Editing a nanobody against Trichomonas vaginalis Sm protein G

Target, Sm protein G: MSVQMTQAQPPYPELKGHLQKQVKIMLNKDREVSGILTGFDHFMNLTIRDAQIKTPYDKAPVFCNSCVIRGTMILSVETLN

Starting nanobody (VHH): QVQLQESGGGLVQAGGSLRLSCAASGSTFGIDGMGWYRQAPGKQREFVAISIRGIPFYAGSVKGRFTISRDNAKNTVYLQMNSLEPEDTAVYYCNVDVGGRRYWGQGTQVTVSA

Folding the sequences together gives this model.
């Protein structure tokens, strides 16, 4: 059924309250992503805009206008506002 | 109806540690997020940490000093607070999400002296 799933009650009111705010996400393999949280889904996949991605072996960060972070890769999230 | 029992608050010197506990009982089918907020005198209640589906979320002011954990068999969330500072002085409130509804504890006082 193609019923509109956006009619369901949003889970995670605390996470919804941090939409459009700066976050820092620690990932596996000592990677981190910072940027503005724009969305999430039921599987805790996160969408981030204006992202800066740091890896342990690169001297310069990678920038991305929009990226999706798979929930299974997330170790922790720091909400900066 | 969900009941929340907080414990572990108290008075501690700066640099010290405390561990808060919050046990949820009653109609606890569908517990999802469990976490902590705090309110200092004269300030608005602020987010501290929450555990959602195994992923900890922290306010930036406490990251690296506080650790959230859960015992799902006991429907209990813990907040380990290390390297406490006077600015951490507040009433700490447990908050749980059960079936899309948000429940609050009565709060436990944490006081950090210089």
């Amino acid at each position: 059924m193609s019923v509109q799933m956006t009619q369901a009650q949003p889970p995670y009111p605390e996470l919804k309250g941090h939409l459009q705010k700066q976050v820092k996400i620690m990932l596996n393999k000592d990677r981190e992503v910072s940027g503005i949280l724009t969305g999430f889904d039921h599987f805790m996949n996160l969408t981030i805009r204006d992202a800066q991605i740091k890896t342990p072996y690169d001297k310069a960060p990678v920038f991305c206008n929009s990226c999706v972070i798979r929930g299974t890769m997330i170790l922790s999230v720091e909400t900066l506002n | 109806q969900v009941q929340l029992q907080e414990s572990g608050g108290g008075l501690v010197q700066a640099g010290g540690s405390l561990r808060l506990s919050c046990a949820a009982s009653g109609s606890t089918f569908g517990i999802d997020g469990m976490g902590w907020y705090r309110q200092a005198p004269g300030k608005q209640r602020e987010f501290v940490a929450i555990s959602i589906r195994g992923i900890p979320f922290y306010a930036g002011s406490v990251k690296g000093r506080f650790t959230i954990s859960r015992d799902n068999a006991k429907n209990t969330v813990y907040l380990q607070m290390n390297s406490l500072e006077p600015e951490d002085t507040a009433v700490y409130y447990c908050n749980v999400d059960v079936g899309g509804r948000r429940y609050w504890g009565q709060g436990t006082q944490v006081t950090v002296s210089a």

The site combined a target strand running through Leu75, Ser76, Val77, Glu78 and Thr79, a hydrophobic patch around Leu15 and Met44, and a nearby stretch bearing Tyr12 and Glu14. The nanobody's CDR2 lay along the strand, making backbone hydrogen bonds, while its Ile52, Ile55 and Phe57 rested on the patch. Numbering is sequential along each chain rather than by an antibody scheme, and every edit was in the nanobody.

All structures and binding effects here were computed, not measured, and may be mistaken. Each variant was built on and compared with the best so far, called the working design.

1. Asp32→Thr, Ile50→Val and Pro56→Gln left the ranking about level. Thr32 in CDR1 still touched target Tyr12, while the shorter Val50 in CDR2 hardly reached target Glu14. Gln56 gave up proline's packing against target Leu75 and Ser76 but kept the backbone bond to Val77, suggesting that this packing was dispensable. The starting sequence remained the working design.

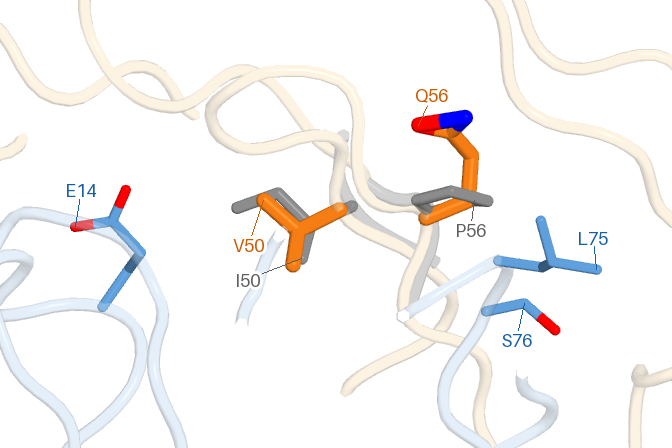
Pro56→Gln and Ile50→Val near target Glu14, Leu75 and Ser76, with old side chains gray, new ones orange and target residues blue. Dashes in these pictures mark polar contacts in a single prediction; only those that persist from model to model count as bonds in the text.

2. With Asp32→Asn, Pro56→Leu and Gly99→Asn, the variant ranked lower. Leu56 added a backbone bond to target Leu75, but Asn32 drew away from target Tyr12, and CDR3 position 99 made no lasting contact either way. The nanobody also lost hydrogen bonds from Arg53 to target Tyr12 and His42, and one from Tyr58 to target Thr79, which may have outweighed the gain.

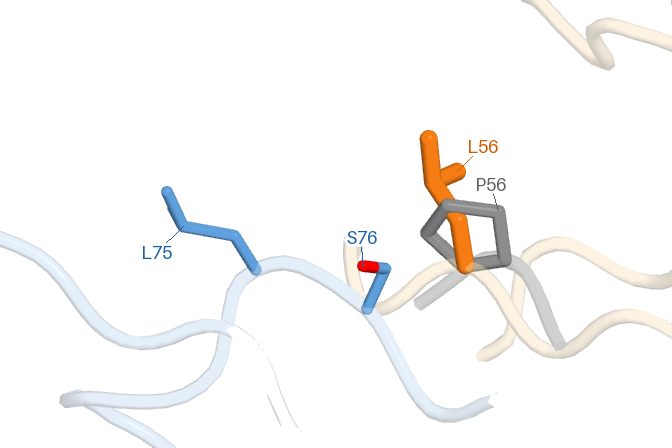
Pro56→Leu beside target Leu75 and Ser76.

3. Ile55→Ala with Tyr58→Val was expected to give a much weaker binder. No reliable bound arrangement emerged, so new contacts could not be read. Ile55 had covered target Met44 and Ile74, which alanine's lone methyl would do poorly, while Tyr58 had bonded to the target strand through its backbone.

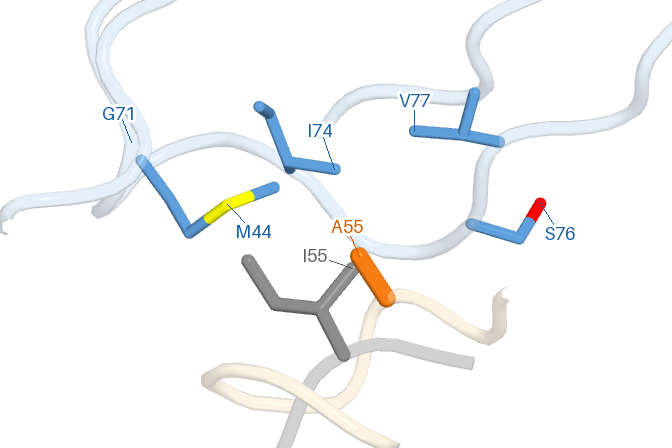
Ile55→Ala with target Met44, Gly71, Ile74, Ser76 and Val77.

4. Ile55→Lys and Arg102→Gly ranked far lower, and the complex could not be modelled with confidence. Lysine put a charge where isoleucine had met nonpolar target Met44 and Ile74. Glycine in CDR3 removed the side chain that had formed a salt bridge with target Glu14. Either could have hurt.

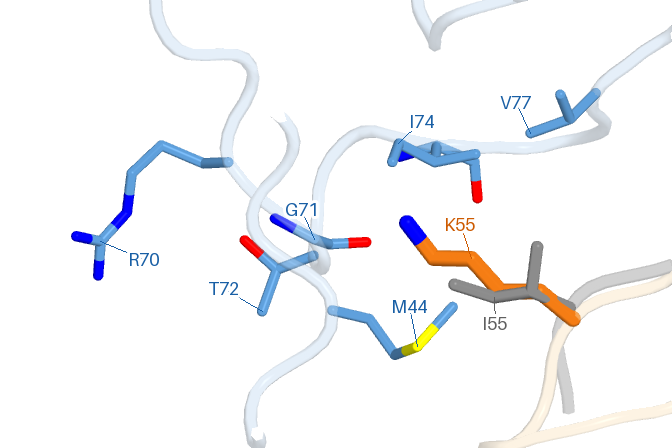
Ile55→Lys, overlaid on the earlier pose, near target Met44, Arg70, Gly71 and Ile74.

5. Tyr58→Phe and Ala59→Thr, both in CDR2, ranked higher and became the working design. Phe58 kept the backbone bonds to target Val77 and Thr79, which need no tyrosine hydroxyl, and Thr59 only grazed Thr79. Nanobody Ile52 gained packing against target Glu14 and Leu15, although Arg53 lost its hydrogen bonds. The edited residues' own contacts did not explain the improvement.

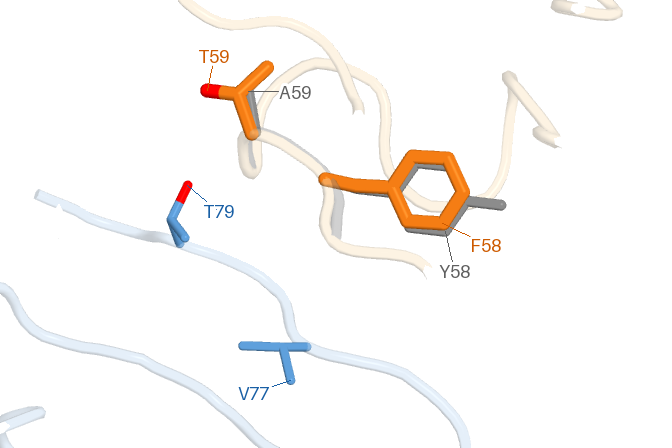
Tyr58→Phe and Ala59→Thr beside target Val77 and Thr79.

6. Ile55→Ser, Pro56→Ser and Gly100→Leu produced a far lower ranking. Ser55 hydrogen-bonded to the backbone of target Ile74 but no longer covered Met44. Ser56 added a backbone bond to target Leu75, and Leu100 in CDR3 found no stable partner. The nanobody shifted, and its Ile52 left target Glu14 and Leu15. New polar bonds apparently could not replace the hydrophobic packing.

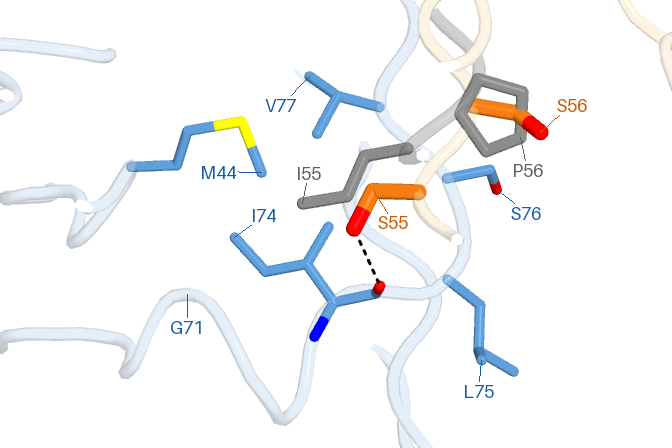
Ile55→Ser and Pro56→Ser near target Met44, Ile74, Leu75 and Ser76.

7. After Ile52→His and Phe57→Pro, the prediction was for a much weaker binder. Both original residues had pressed against target Leu15 and Met44, and neither replacement did. As the nanobody moved, His52 settled against target Pro11 and Tyr12, while Pro57 made only a backbone bond to target Val77. Uncovering the hydrophobic patch was the likely cost.

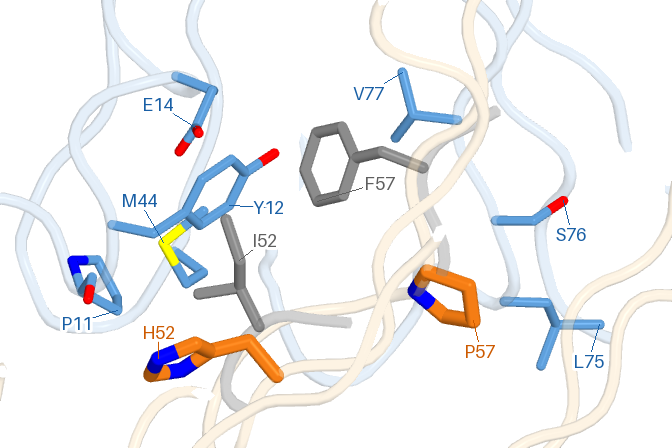
Ile52→His and Phe57→Pro with target Pro11, Tyr12, Met44 and Val77.

8. Arg53→Leu together with Ile55→Leu ranked far lower and yielded no trustworthy pose. Arg53 in CDR2 had lain across target Tyr12 and Met44, and leucine lacks its reach and polar tip. Leu55 stayed hydrophobic but branched differently from isoleucine. Shape may therefore have mattered, though the two effects could not be separated.

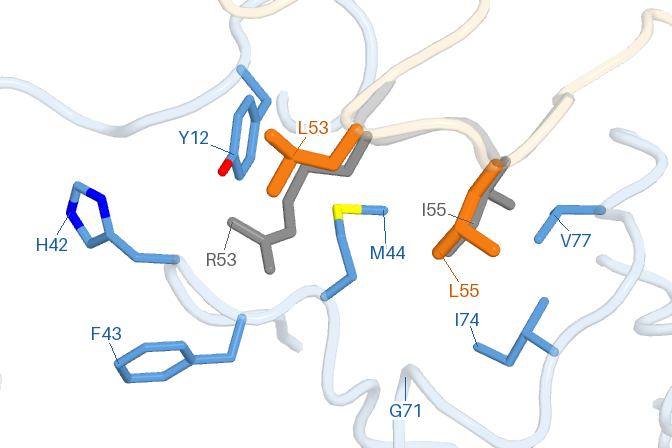
Ile55→Leu and Arg53→Leu near target Tyr12, Phe43, Met44 and Ile74.

9. The variant carrying Pro56→Ser, Phe57→Tyr and Gly100→Ser ranked far lower. Tyr57 still touched target Leu15, Met44 and Val77, Ser56 kept its hold on the strand, and Ser100 made no consistent contact. Nanobody Ile52 lost target Glu14 and Leu15, and framework Phe47 lost target His18. A hydroxyl may have sat badly in the nonpolar patch, but the contacts left so large a drop unexplained.

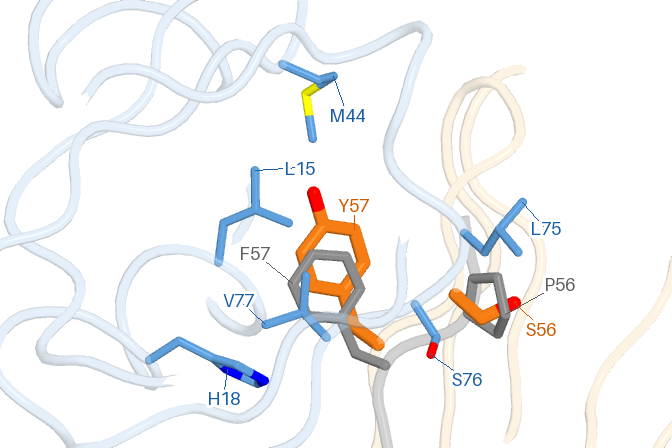
Phe57→Tyr and Pro56→Ser with target Leu15, Met44, Ser76 and Val77.

10. Asp32→Glu, Ile55→Tyr and Asp97→Val were expected to make a much weaker binder. Glu32 gained a hydrogen bond to target Tyr12, and Val97 in CDR3 removed a negative charge from beside target Glu14. However, Tyr55 met target Gly71 in place of Ile74, and the nanobody shifted, with Ile52 leaving target Glu14 and Leu15. The ring may have fitted poorly in isoleucine's space.

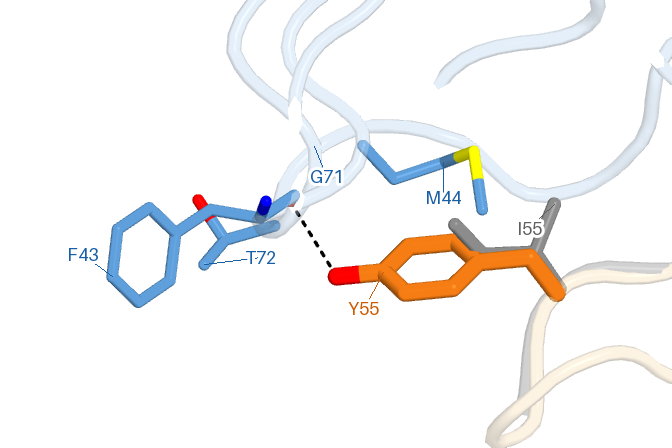
Ile55→Tyr near target Phe43, Met44, Gly71 and Thr72, with the old binder overlaid on the new pose.

11. Phe57→Trp and Gly100→Ser ranked higher, and both were carried into the working design. Trp57 retained target Leu15, Met44 and Val77, extended to His18, Leu37 and Leu46, and hydrogen-bonded to Thr79. Its larger ring system seemed to fill more of the hydrophobic patch while offering an NH to a polar neighbour. Ser100, like the glycine, only brushed target Pro13, so tryptophan was the likelier contributor, although it was not tested alone.

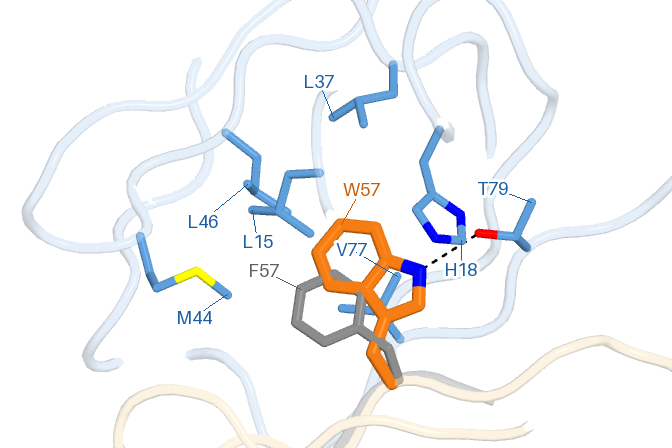
Phe57→Trp among target Leu15, His18, Leu37, Met44, Leu46, Val77 and Thr79.

12. Arg53→Ala with Thr59→Ser sent the ranking far lower. Arginine had been packed against target Tyr12, Phe43 and Met44, whereas alanine scarcely reached the surface, and neighbouring Ile52 also lost target Met44. Position 59 stayed marginal. This suggested that arginine's long side chain was useful as a packing surface, even without hydrogen bonds.

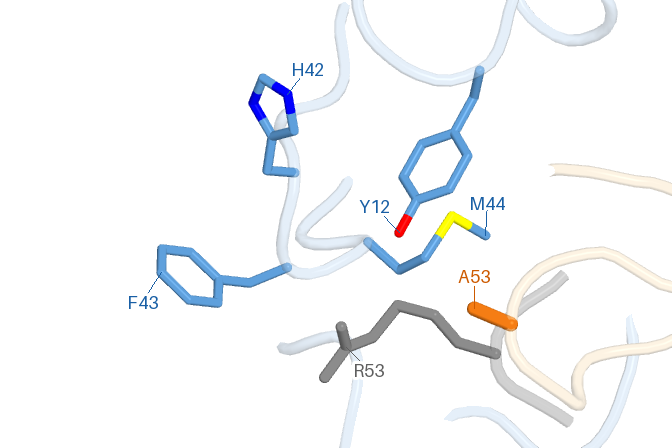
Arg53→Ala near target Tyr12, His42, Phe43 and Met44.

13. Trp57→Leu and Asp97→Met gave what was expected to be a much weaker binder. Leu57 kept target Leu15 and Val77 but lost His18, Leu37, Met44, Leu46 and the hydrogen bond to Thr79. Met97 added contact with target Tyr12, seemingly too little to compensate. Leucine was hydrophobic, but probably too small for this space.

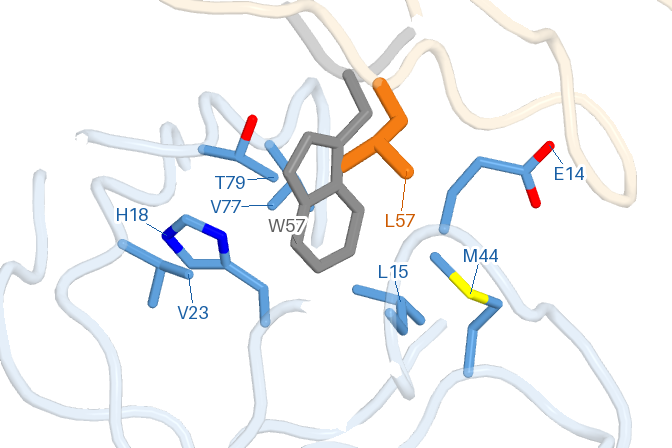
Trp57→Leu with target Leu15, His18, Met44, Val77 and Thr79.

14. With Pro56→Tyr and Phe58→Met, the design ranked lower. Both positions kept their backbone bonds to the strand, Tyr56 added one to target Leu75, and Met58 gained contacts with target His18 and Glu78. Meanwhile nanobody Ile52 lost target Leu15, and Arg53 lost target Phe43 and Met44. Again, extra hydrogen bonds did not appear to offset lost packing.

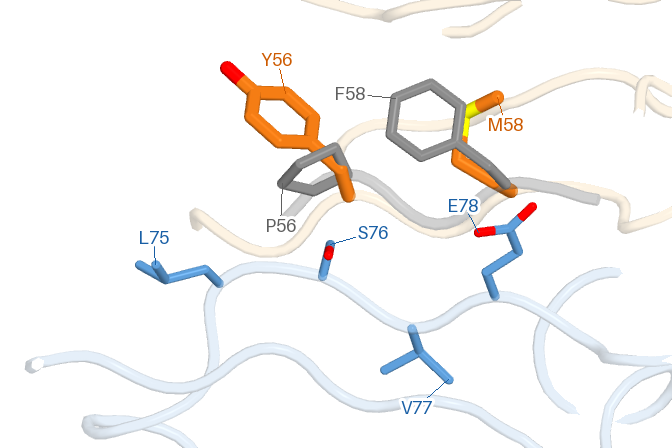
Phe58→Met and Pro56→Tyr along target Leu75, Ser76, Val77 and Glu78.

15. Ile52→Met and Pro56→Tyr also ranked lower. Met52 touched the same target residues as isoleucine had, Tyr12, Leu15 and Met44. Tyr56 kept the backbone bond to target Val77 but lost the packing against Ser76. Such small contact changes offered no clear explanation, though Tyr56 was shared with the previous variant.

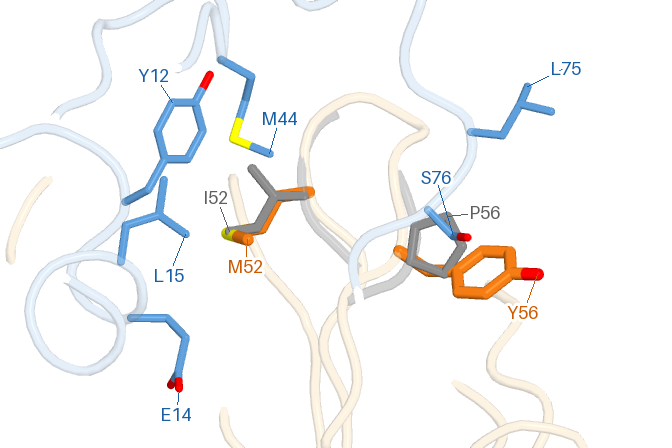
Ile52→Met and Pro56→Tyr near target Tyr12, Leu15, Met44 and Ser76.

16. For Pro56→His with Trp57→Met, the ranking was far lower. His56 made backbone bonds to target Leu75 and Val77, but Met57 reached only target Leu15, Met44 and Val77, losing tryptophan's wider contacts and its hydrogen bond. The nanobody shifted as well. Phenylalanine had touched those same three residues, so a flexible chain may have been a poor substitute for a broad, rigid ring.

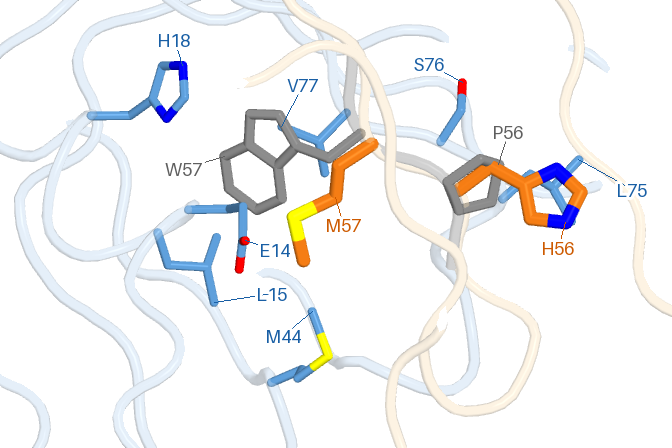
Trp57→Met and Pro56→His with target Leu15, His18, Met44, Leu75 and Val77.

17. Phe58→Leu and Thr59→Asn made no real difference to the ranking, and were not kept. Leu58 preserved the backbone bonds to target Val77 and Thr79, and Asn59 remained at the fringe of Thr79. Position 58 apparently worked through its main chain and did not require a ring.

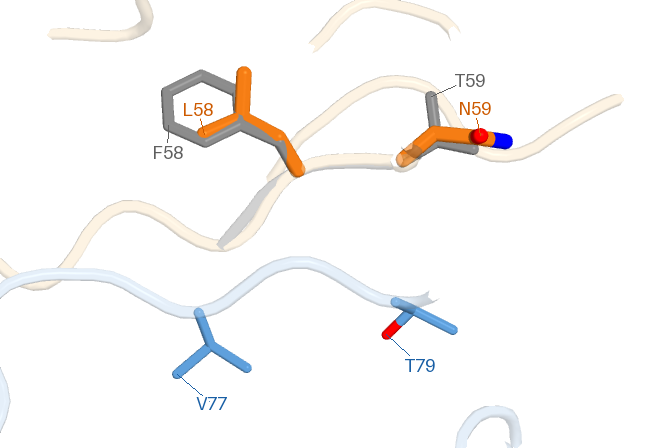
Phe58→Leu and Thr59→Asn beside target Val77 and Thr79.

18. Pro56→Leu, Thr59→Ala and Asp97→Tyr ranked higher and became the working design. Leu56 kept the backbone bond to target Val77, and the restored Ala59 remained peripheral. Tyr97 lay against target Pro13 and Glu14, where aspartate had touched only Pro13. Nanobody Gly33 gained a backbone hydrogen bond to target Glu14 and Arg53 bonded to target Tyr12, while framework Tyr37 and Phe47 released Glu14. A neutral ring plausibly suited this acidic spot better than aspartate, but no edit was isolated.

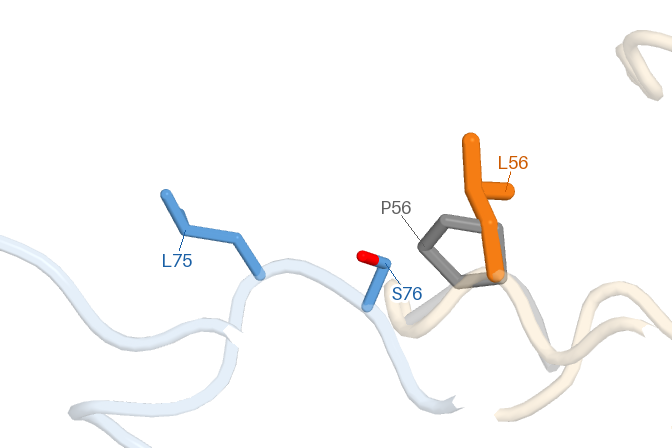
Pro56→Leu beside target Leu75 and Ser76.

Variant 18 was the best overall. It carried Pro56→Leu, Phe57→Trp, Tyr58→Phe, Asp97→Tyr and Gly100→Ser, had a confidently modelled interface, and was expected to be a much stronger binder than the start.

Final nanobody: QVQLQESGGGLVQAGGSLRLSCAASGSTFGIDGMGWYRQAPGKQREFVAISIRGILWFAGSVKGRFTISRDNAKNTVYLQMNSLEPEDTAVYYCNVYVGSRRYWGQGTQVTVSA

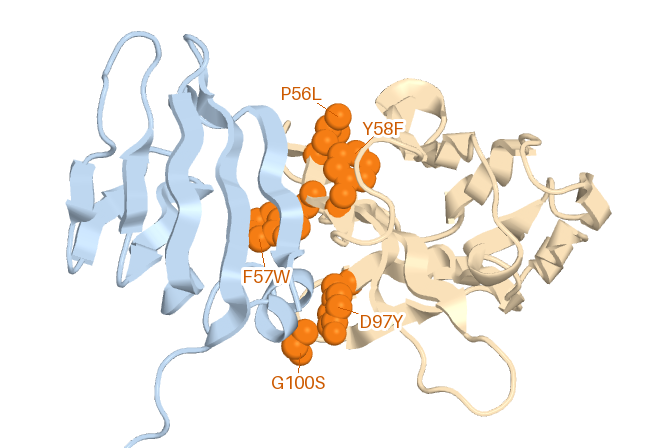
The final complex, with the target pale blue, the nanobody pale orange and side chains that differ from the start as orange spheres.

The predictions favored a nanobody that paired its backbone with target Val77 and Thr79 through positions 56, 58 and 60, and covered the adjoining hydrophobic patch closely. They favored tryptophan at 57, spanning target Leu15, Leu37, Met44, Leu46 and Val77, flanked by isoleucines at 52 and 55. They also favored the long arginine at 53 against target Tyr12 and Met44. Tyrosine at 97 suited target Pro13 and Glu14, though variants with valine or methionine there, alongside other edits, ranked far lower.

Positions 56, 58 and 59 allowed more variety, with leucine at 56, phenylalanine or leucine at 58, and several small residues at 59 all compatible. The changes to avoid were replacing Ile55, shortening Arg53, putting a smaller residue or tyrosine at 57, and trading hydrophobic packing for extra hydrogen bonds. Since edits always came in groups, each of these preferences remained an inference.